The target is a DUF7455 domain-containing protein from Arcanobacterium, and the sequence used here may be just one domain of it. The site takes in a cysteine-bearing loop, neighboring strands and a helical surface carrying histidines and lysines.

Target sequence: MNEKHEEFLESSNQDTYKLTTLDRCDACGAQAYVRAQMPFGVLLFCAHHAKKYQEKISQLATSVLDETYRIQA

The binder is an antibody Fv, starting from these chains: VH: EVQLVQSGAEVKKPGESLRISCKGSGYTFTIRQIEWVRQMPGKGLEWMGDILPGYGLSTYSPSFQGHVTISADKSISTAYLQWSSLKASDTAMYYCARDASPDNFAFDYWGQGTLVTVSS VL: DIVMTQTPLSLPVTPGEPASISCKSSQSLLDDFSNLDALTWYLQKPGQSPQLLIYWASNRASGVPDRFSGSGSGTDFTLKISRVEAEDVGVYYCQNQLDFVDTFGQGTKLEIK

In silico complex, binder last:
């Protein structure tokens, strides 16, 4: 559980993000922007691998936190 | 240091099953994808699919979906490519490779190849 | 699936001369997240496994000589060898790594003439 992100943290322009630079993609080690609760545990994904595995995530995950909207092109 | 060592050449008949292996060493096996690539005699490279060994998450090329199974045993740092029923057209060189994550997805280390010959 | 098309398929060169290989993709390879083109080049020397040359369209892999360079963006990519050496003989492949089907081009066989 990521309690730091659920506390009443003050943000200047939005609610605080739940995923930080400390959250790393389980497929490649890049910064994670997706957290998927799977039957066998929590997996974290960067945007690339979240897209790659999105069918498996949608089939297996009981919940998904998707913060990929944060990524600046 | 980083090495991918593949199982030896195979001579099989159509209809037989086969599993070939790719053992990774010199890095943390579970956090890098293993890729499988076919090269038919005298032909180019064909991507077959990959696996994230720590979680068994695999992806297949549409050309190979349903024809091969990609799996891994993380306890021995080994990925597998498997056929339940070989065809003569499966005669080829098969390579495993590792991707270069997190910096990019290029295949930075390759196994030596496993030659599979399927003939009556 | 993204189709990768290489030209030429056969490239005879004289040692010391430049060489240029084109790779075209059926869709843009620009990765919106990294803002880089997901195009990779490999060399397979005779009797050997493929080896990585260029990643992200233009970055040389470790140990690759400066005479190799990659360029291009979107759908059009080029691998250049400024001065071909005998050891550069082999088949060159481009590869798409943007979508989840990591397709290769057909290969370009570079030969000494």
């Amino acid at each position: 559980m990521n309690e730091k992100h659920e506390e009443f943290l003050e943000s200047s322009n939005q609610d605080t993000y739940k995923l930080t630079t400390l959250d790393r993609c389980d497929a490649c080690g890049a910064q994670a922007y997706v957290r998927a609760q799977m039957p066998f545990g929590v997996l974290l994904f960067c945007a690339h691998h979240a897209k790659k595995y999105q069918e498996k995530i949608s089939q297996l995950a009981t919940s998904v936190l998707d913060e990929t909207y944060r990524i600046q092109a | 240091e980083v090495q991918l060592v593949q199982s030896g050449a195979e001579v099989k008949k159509p209809g037989e099953s086969l599993r070939i292996s790719c053992k990774g060493s010199g890095y943390t096996f579970t956090i890098r994808q293993i890729e499988w690539v076919r090269q038919m005699p005298g032909k180019g490279l064909e991507w077959m699919g990959d696996i994230l060994p720590g979680y068994g998450l695999s992806t297949y090329s549409p050309s190979f979906q349903g024809h091969v199974t990609i799996s891994a045993d993380k306890s021995i740092s080994t990925a597998y490519l498997q056929w339940s029923s070989l065809k003569a057209s499966d005669t080829a060189m098969y390579y495993c490779a590792r991707d270069a994550s997190p910096d990019n997805f290029a295949f930075d280390y390759w196994g030596q190849g496993t030659l599979v010959t399927v003939s009556s | 699936d993204i189709v990768m098309t290489q030209t030429p398929l056969s490239l005879p060169v004289t040692p010391g001369e430049p060489a240029s290989i084109s790779c075209k993709s059926s869709q843009s390879l620009l990765d919106d997240f990294s803002n880089l083109d997901a195009l990779t080049w490999y060399l397979q020397k005779p009797g050997q496994s493929p080896q990585l040359l260029i990643y992200w369209a233009s970055n040389r892999a470790s140990g690759v000589p400066d005479r190799f360079s990659g360029s291009g963006s979107g759908t059009d990519f080029t691998l250049k060898i400024s001065r071909v050496e005998a050891e550069d003989v082999g088949v060159y492949y481009c590869q798409n790594q943007l979508d989840f089907v990591d397709t290769f081009g057909q290969g370009t066989k570079l030969e000494i003439k």

Nothing here is measured: every structure and outcome is a prediction. Numbering runs sequentially along each chain and follows no antibody scheme. Binder residues are labeled heavy-chain or light-chain, and all others belong to the target. Each trial is built on and compared with the baseline, the best design so far.

Trial 1 puts phenylalanine in place of heavy-chain Leu57, which rests on Phe45 and Tyr53, and tyrosine in place of heavy-chain Asp99, which has no steady contact. Predicted binding is about the same, so the baseline stands. The phenylalanine reaches Phe40, Leu43, Tyr53 and Lys56, while the tyrosine lies against Cys28 and His49 and hydrogen-bonds to His48. Losses elsewhere, including the salt bridge from heavy-chain Asp50 to Lys52, may cancel these additions.

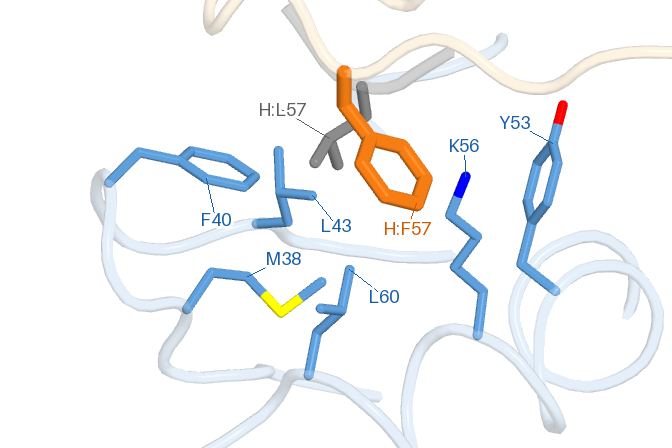
Phenylalanine in place of heavy-chain Leu57 near Phe40, Leu43, Tyr53 and Lys56, with the old binder laid onto the new pose, the old side chain gray, the new one orange and target residues blue. Throughout, dashed lines are the polar contacts of just the one model drawn; the text goes by what most predictions agree on, which may be fewer bonds.

Trial 2 tries serine in place of light-chain Phe100, which lies against His48, Lys51 and Lys52, and tyrosine in place of light-chain Asp102, which has no lasting contact. Predicted affinity is higher, and both substitutions enter the baseline. The serine's backbone hydrogen-bonds to Lys52, the tyrosine hydrogen-bonds to His48, and light-chain Asp99 gains a salt bridge with Lys51. Removing the bulky phenylalanine may let this loop settle against the polar helix, though neither substitution is tested alone.

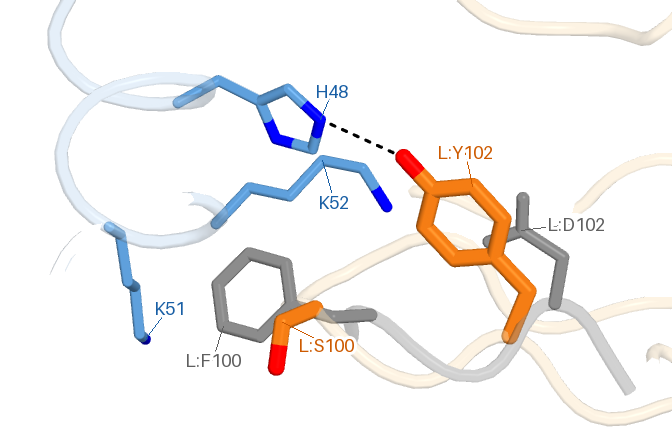
Serine in place of light-chain Phe100 and tyrosine in place of light-chain Asp102, with His48, Lys51 and Lys52.

Trial 3 has leucine in place of heavy-chain Tyr55, which contacts Asp26, Phe40 and Leu43, and tyrosine in place of light-chain Phe33, which contacts Ala47 and Ile71. The variant is less likely to bind, by the model, and is dropped. The new tyrosine adds Thr68 to its contacts, but the leucine loses Phe40, and heavy-chain Gln33 loses a hydrogen bond to the Ala27 backbone. Giving up an aromatic ring beside Phe40 is a plausible cost.

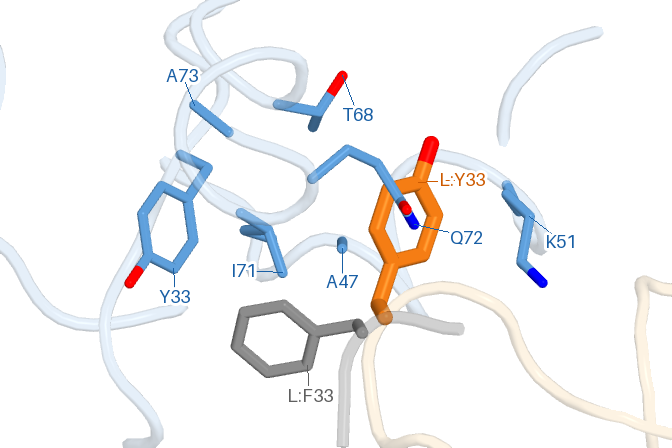
Tyrosine in place of light-chain Phe33, with Ala47, Thr68, Ile71 and Gln72.

In trial 4, lysine goes in place of heavy-chain Gly54, phenylalanine in place of heavy-chain Leu57 and tyrosine in place of heavy-chain Asp99. Of the old residues, only the leucine has steady contacts, with Phe45, Tyr53 and Lys56. The combination is computed to be favorable and becomes the baseline. The lysine forms a salt bridge with Asp26 and a hydrogen bond to the Val42 backbone. The phenylalanine spreads over Met38, Leu43, Tyr53, Lys56 and Leu60, and the tyrosine meets Cys28 and His49. Because the two aromatic substitutions made no difference in trial 1, the new charge pair is the likeliest explanation, although the light chain has also changed since then.

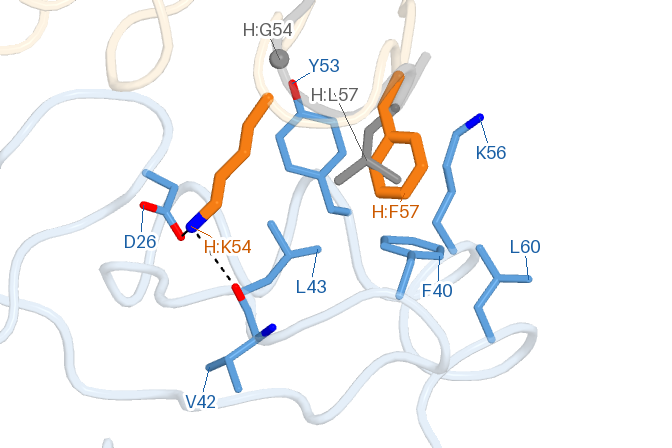
Phenylalanine in place of heavy-chain Leu57 and lysine in place of heavy-chain Gly54, with Asp26, Val42, Leu43 and Tyr53.

Trial 5 places tryptophan in place of heavy-chain Asp50, the salt-bridge partner of Lys52, and serine in place of heavy-chain Phe57, which covers the patch around Leu43 and Tyr53. It also has tyrosine in place of light-chain Asp32, which lacks a steady contact. The predicted loss is large, and the baseline is kept. The model finds no reliable way to seat this variant, so there are no new contacts to read. Trading a charge partner for a bulky ring and uncovering a hydrophobic patch could each contribute.

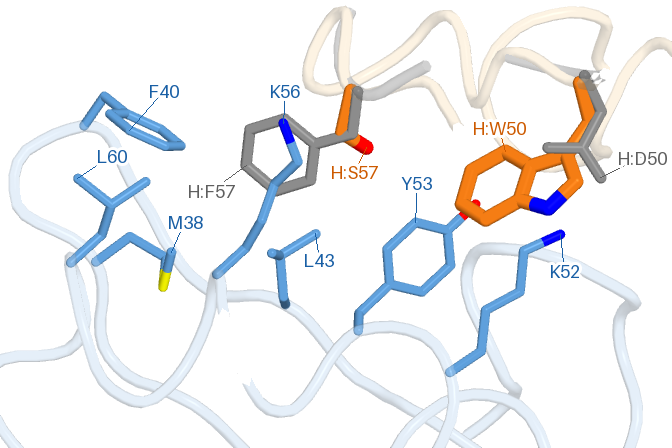
Serine in place of heavy-chain Phe57 and tryptophan in place of heavy-chain Asp50, laid onto the earlier design's pose near Leu43, Lys52 and Tyr53.

Trial 6 brings isoleucine in place of heavy-chain Leu52, which touches Ala27, Phe45 and Tyr53, and tyrosine in place of light-chain Phe33, now against Ala47, Thr68 and Ile71. Predicted binding is stronger, and both are carried forward. The isoleucine sits on Asp26, Ala27 and Tyr53, and the tyrosine extends to Gln72. Nearby, heavy-chain Asp50 gains a hydrogen bond to Tyr53 and heavy-chain Thr59 leans on that ring, suggesting a snugger fit. The credit cannot be divided, but the result points toward the heavy-chain leucine as the liability in trial 3.

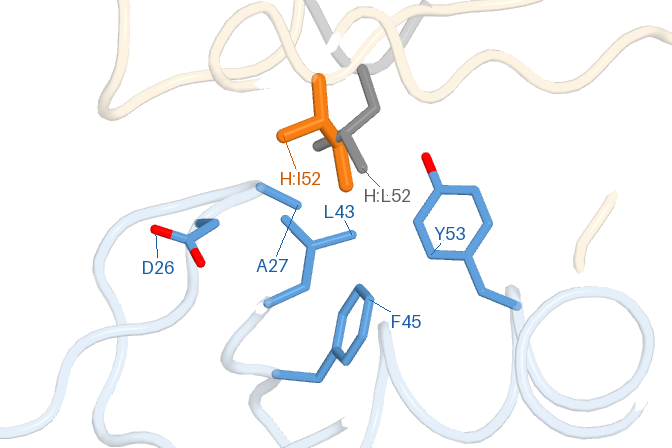
Isoleucine in place of heavy-chain Leu52, with Asp26, Ala27, Phe45 and Tyr53.

Trial 7 has only glycine in place of heavy-chain Pro102, which rests on Gly29 and Ala30. Predicted affinity is essentially unchanged, and the proline stays. The glycine makes a backbone-to-backbone hydrogen bond with Cys28, which may compensate for the lost packing and rigidity.

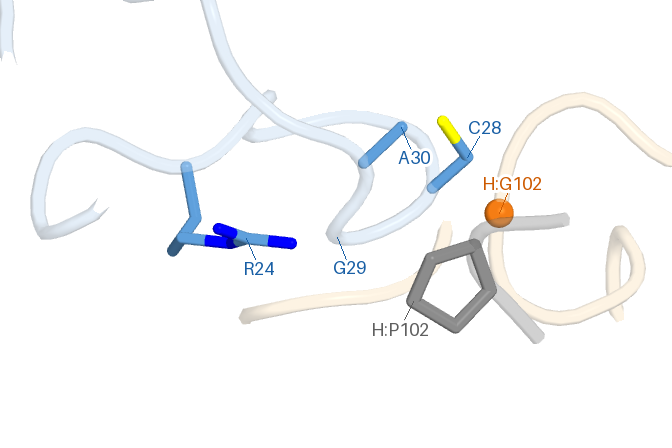
Glycine in place of heavy-chain Pro102, with Cys28, Gly29 and Ala30.

Trial 8 pairs valine in place of heavy-chain Ile31, which grazes the loop from Cys25 to Gly29, with aspartate in place of heavy-chain Ser101, which brushes Cys28. The pair is computed to be neutral and is not kept. The new residues are just as marginal, probably contributing too little to matter.

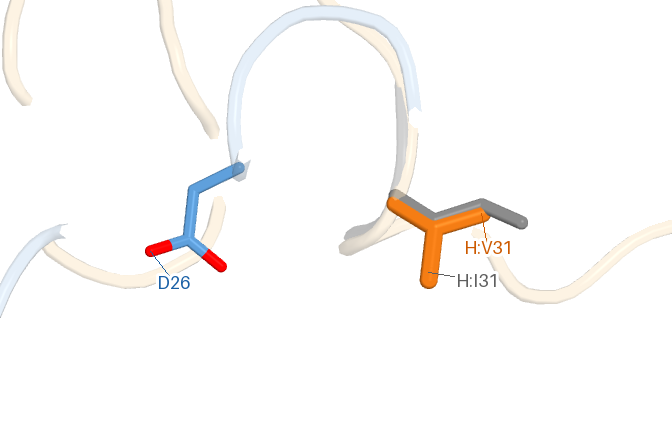
Valine in place of heavy-chain Ile31, beside Asp26.

Trial 9 introduces asparagine in place of heavy-chain Tyr55, threonine in place of heavy-chain Tyr99 and leucine in place of light-chain Gln97. The first tyrosine covers Phe40, Gly41 and Leu43, the second covers Cys28 and His49, and the glutamine only skims His48. Predicted binding is weaker, so the baseline holds. The asparagine hardly reaches Asp26 and Leu43, the threonine has no steady partner, and the leucine stays peripheral. Heavy-chain Arg32 also lets go of Cys28. Lost aromatic packing may be responsible, and heavy-chain position 55 is again involved.

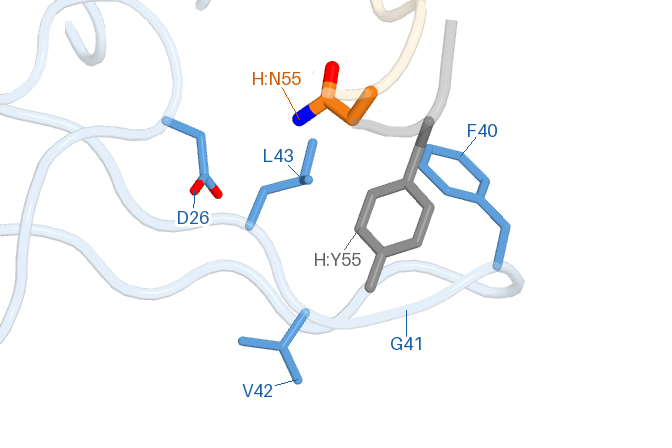
Asparagine in place of heavy-chain Tyr55, with Asp26, Phe40, Gly41 and Leu43.

Trial 10 puts leucine in place of heavy-chain Phe57, which touches Met38, Phe40, Leu43, Tyr53 and Lys56, and arginine in place of heavy-chain Ala100, at the fringe of Cys28. The variant is about as likely to bind, by the model, and the baseline remains. The leucine keeps only Tyr53 and Lys56, and the arginine makes little contact. As in trial 1, either hydrophobic side chain seems adequate at heavy-chain position 57.

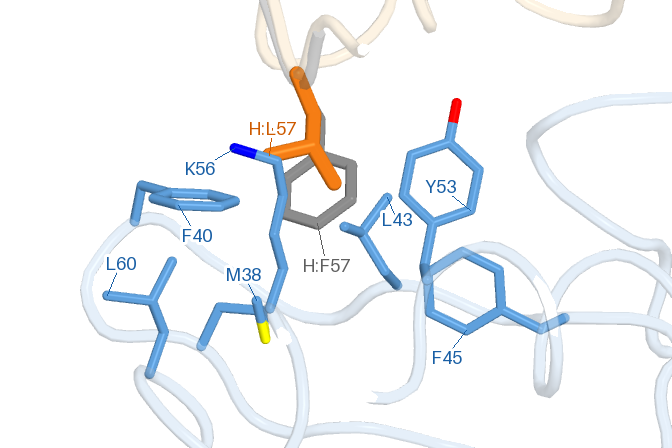
Leucine in place of heavy-chain Phe57, with Met38, Phe40, Leu43, Tyr53 and Lys56.

Trial 11 tests proline in place of light-chain Tyr102, which hydrogen-bonds to His48 and lies against it and Lys52. There is no clear predicted gain or loss, and the tyrosine is retained. The proline scarcely touches Lys52, so the tyrosine's contacts appear dispensable. Trial 2 may therefore owe more to removing the old residues, or to adding the serine.

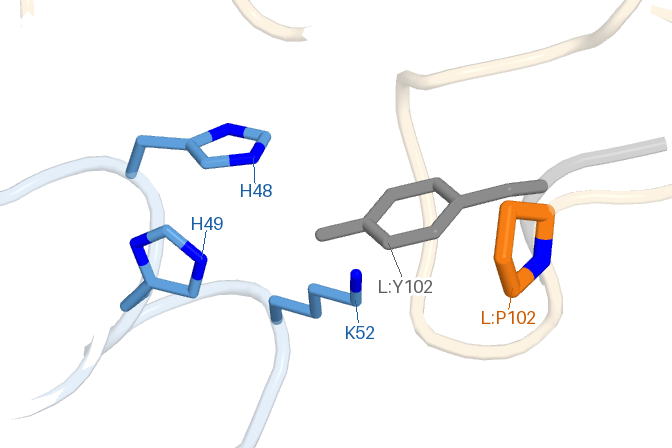
Proline in place of light-chain Tyr102, with His48, His49 and Lys52.

Trial 12 combines glutamate in place of heavy-chain Tyr99, the neighbor of Cys28 and His49, with serine in place of light-chain Leu98, which just brushes His48. Predicted affinity stays level, and neither is adopted. The glutamate hydrogen-bonds to His49, and the serine's backbone to Lys51. These polar contacts may offset the missing ring.

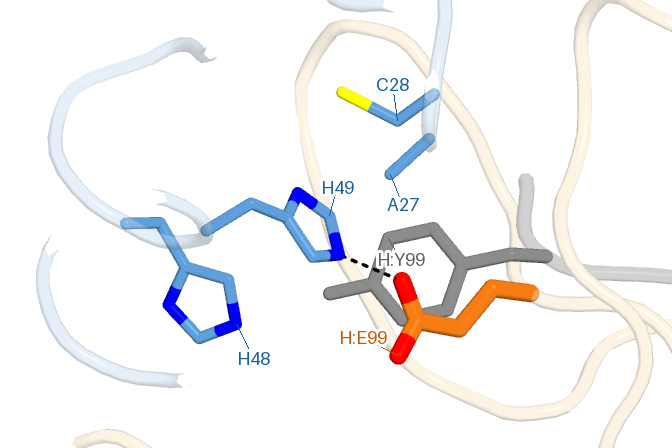
Glutamate in place of heavy-chain Tyr99, with Cys28, His48 and His49.

Trial 13 has histidine alone in place of heavy-chain Tyr99, which lies on Cys28 and His49. This is computed to be neutral, leaving the baseline intact. The histidine both touches and hydrogen-bonds to His49. The position seems to accept varied side chains that can reach His49, which the short threonine of trial 9 did not.

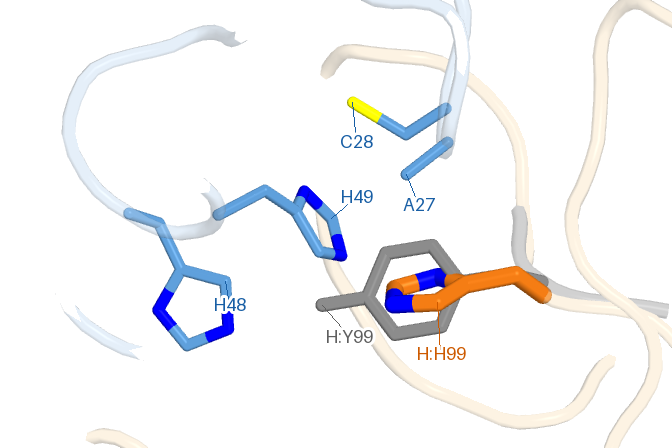
Histidine in place of heavy-chain Tyr99, with Cys28, His48 and His49.

Trial 14 uses tyrosine in place of heavy-chain Ile31, at the edge of the cysteine loop, and proline in place of heavy-chain Thr59, which touches Tyr53. The pair is computed to be unfavorable and is set aside. Both positions keep their contacts, so these do not explain the result. Heavy-chain Ile52 does lose Tyr53, and heavy-chain Lys54 its hydrogen bond to Val42, perhaps because proline strains the neighboring backbone.

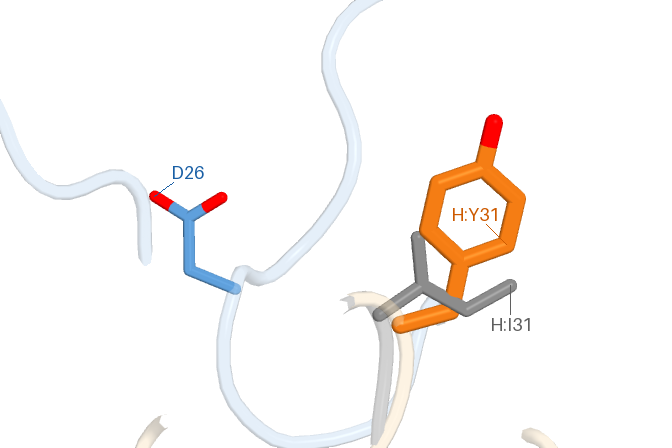
Tyrosine in place of heavy-chain Ile31, beside Asp26.

Trial 15 sets leucine in place of heavy-chain Tyr55, over Phe40, Gly41 and Leu43, and serine in place of light-chain Tyr33, over Ala47, Thr68, Ile71 and Gln72. Predicted affinity is lower, and both tyrosines stay. The leucine keeps the strand contacts and adds Val42, but the serine holds nothing steadily, and the salt bridge from heavy-chain Asp50 to Lys52 disappears. The vacated light-chain patch is a plausible cause, though every variant lacking heavy-chain Tyr55 has also shown a predicted loss.

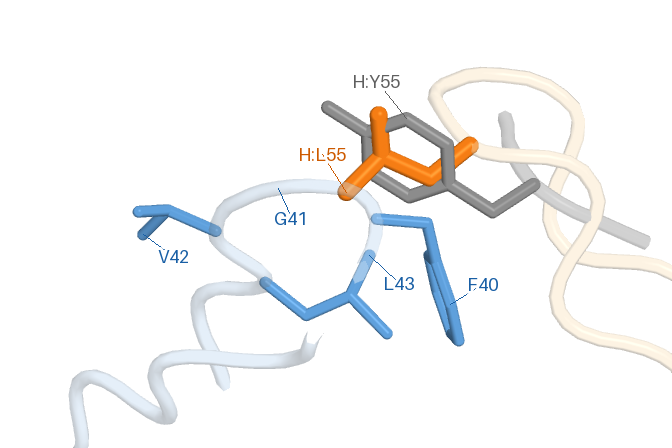
Leucine in place of heavy-chain Tyr55, with Phe40, Gly41, Val42 and Leu43.

Trial 16 has serine in place of heavy-chain Gln33, which hydrogen-bonds to His49 and Tyr53, rests on Ala27 and pairs with its backbone. The result is a predicted gain, and the serine joins the baseline. It keeps the Ala27 contacts while giving up the bonds to His49 and Tyr53. Heavy-chain Ile31 gains a backbone-to-backbone hydrogen bond with Cys28, and heavy-chain Asp50 now packs against Tyr53. The smaller side chain probably lets the backbones fit more closely, which seems worth more than the bonds it loses.

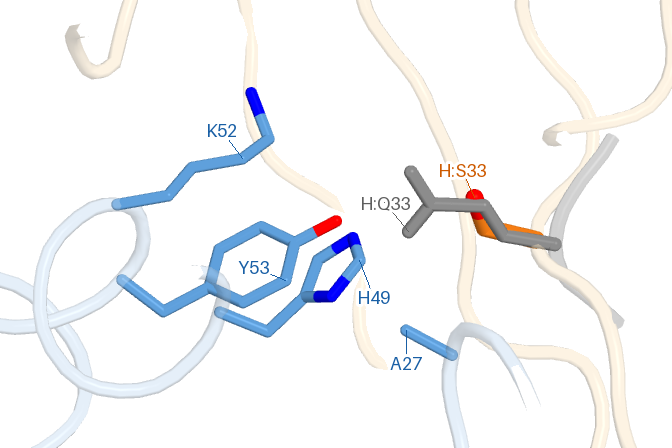
Serine in place of heavy-chain Gln33, with Ala27, His49, Lys52 and Tyr53.

Trial 17 puts phenylalanine in place of heavy-chain Arg32, lysine in place of heavy-chain Phe57 and glutamine in place of light-chain Tyr102. The arginine touches Cys28 and hydrogen-bonds to its backbone, the old phenylalanine covers Met38, Leu43, Tyr53 and Lys56, and the tyrosine engages His48 and Lys52. Predicted binding is far weaker, and the baseline is unchanged. No dependable pose emerges. A positive charge on a hydrophobic patch beside Lys56 is a likely problem, as is losing the hold on Cys28. The light-chain substitution is less suspect, given trial 11.

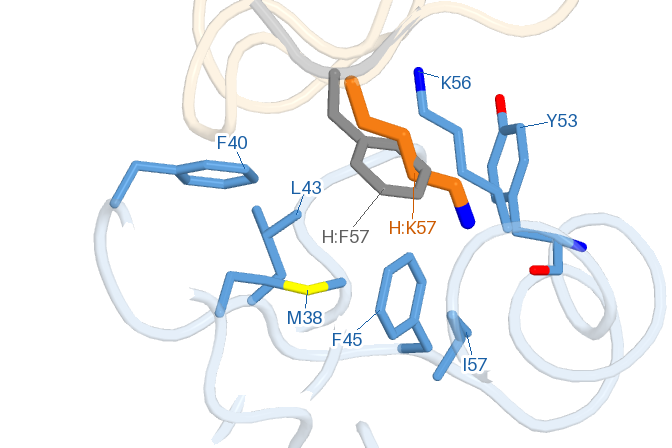
Lysine in place of heavy-chain Phe57, laid onto the earlier design's pose near Met38, Leu43, Tyr53 and Lys56.

The best design overall is the one from trial 16. It carries heavy-chain Ser33, Ile52, Lys54, Phe57 and Tyr99, with light-chain Tyr33, Ser100 and Tyr102. Its predicted binding is far stronger than that of the starting design, and its interface is modeled with confidence.

Final sequences: VH: EVQLVQSGAEVKKPGESLRISCKGSGYTFTIRSIEWVRQMPGKGLEWMGDIIPKYGFSTYSPSFQGHVTISADKSISTAYLQWSSLKASDTAMYYCARYASPDNFAFDYWGQGTLVTVSS VL: DIVMTQTPLSLPVTPGEPASISCKSSQSLLDDYSNLDALTWYLQKPGQSPQLLIYWASNRASGVPDRFSGSGSGTDFTLKISRVEAEDVGVYYCQNQLDSVYTFGQGTKLEIK

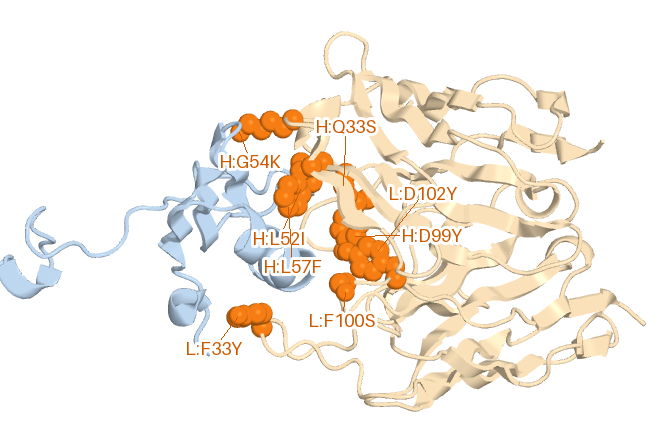
The whole final complex, with the target pale blue, the binder pale orange and the side chains that differ from the start as orange spheres.

Against this target, the predictions favor backbone pairing between heavy-chain positions 31 to 33 and the loop from Ala27 to Gly29, with a small side chain at heavy-chain position 33. They favor complementary charges, with heavy-chain Lys54 facing Asp26 and heavy-chain Asp50 facing Lys52. The surface around Phe40, Leu43 and Tyr53 appears to want hydrophobic cover: isoleucine at heavy-chain position 52, tyrosine at 55, and phenylalanine or leucine at 57. An aromatic residue at light-chain position 33 suits Ala47 and Ile71, and light-chain Ser100 fits beside Lys52. Heavy-chain positions 99 and 102 and light-chain position 102 are more forgiving.

The predictions argue against a polar or charged residue at heavy-chain position 57, proline at heavy-chain position 59, and removing heavy-chain Arg32, Asp50 or Tyr55 or the ring at light-chain position 33. Each of these warnings comes from combined substitutions, so it is less certain than the case for heavy-chain Ser33, the one predicted gain traced to a single change.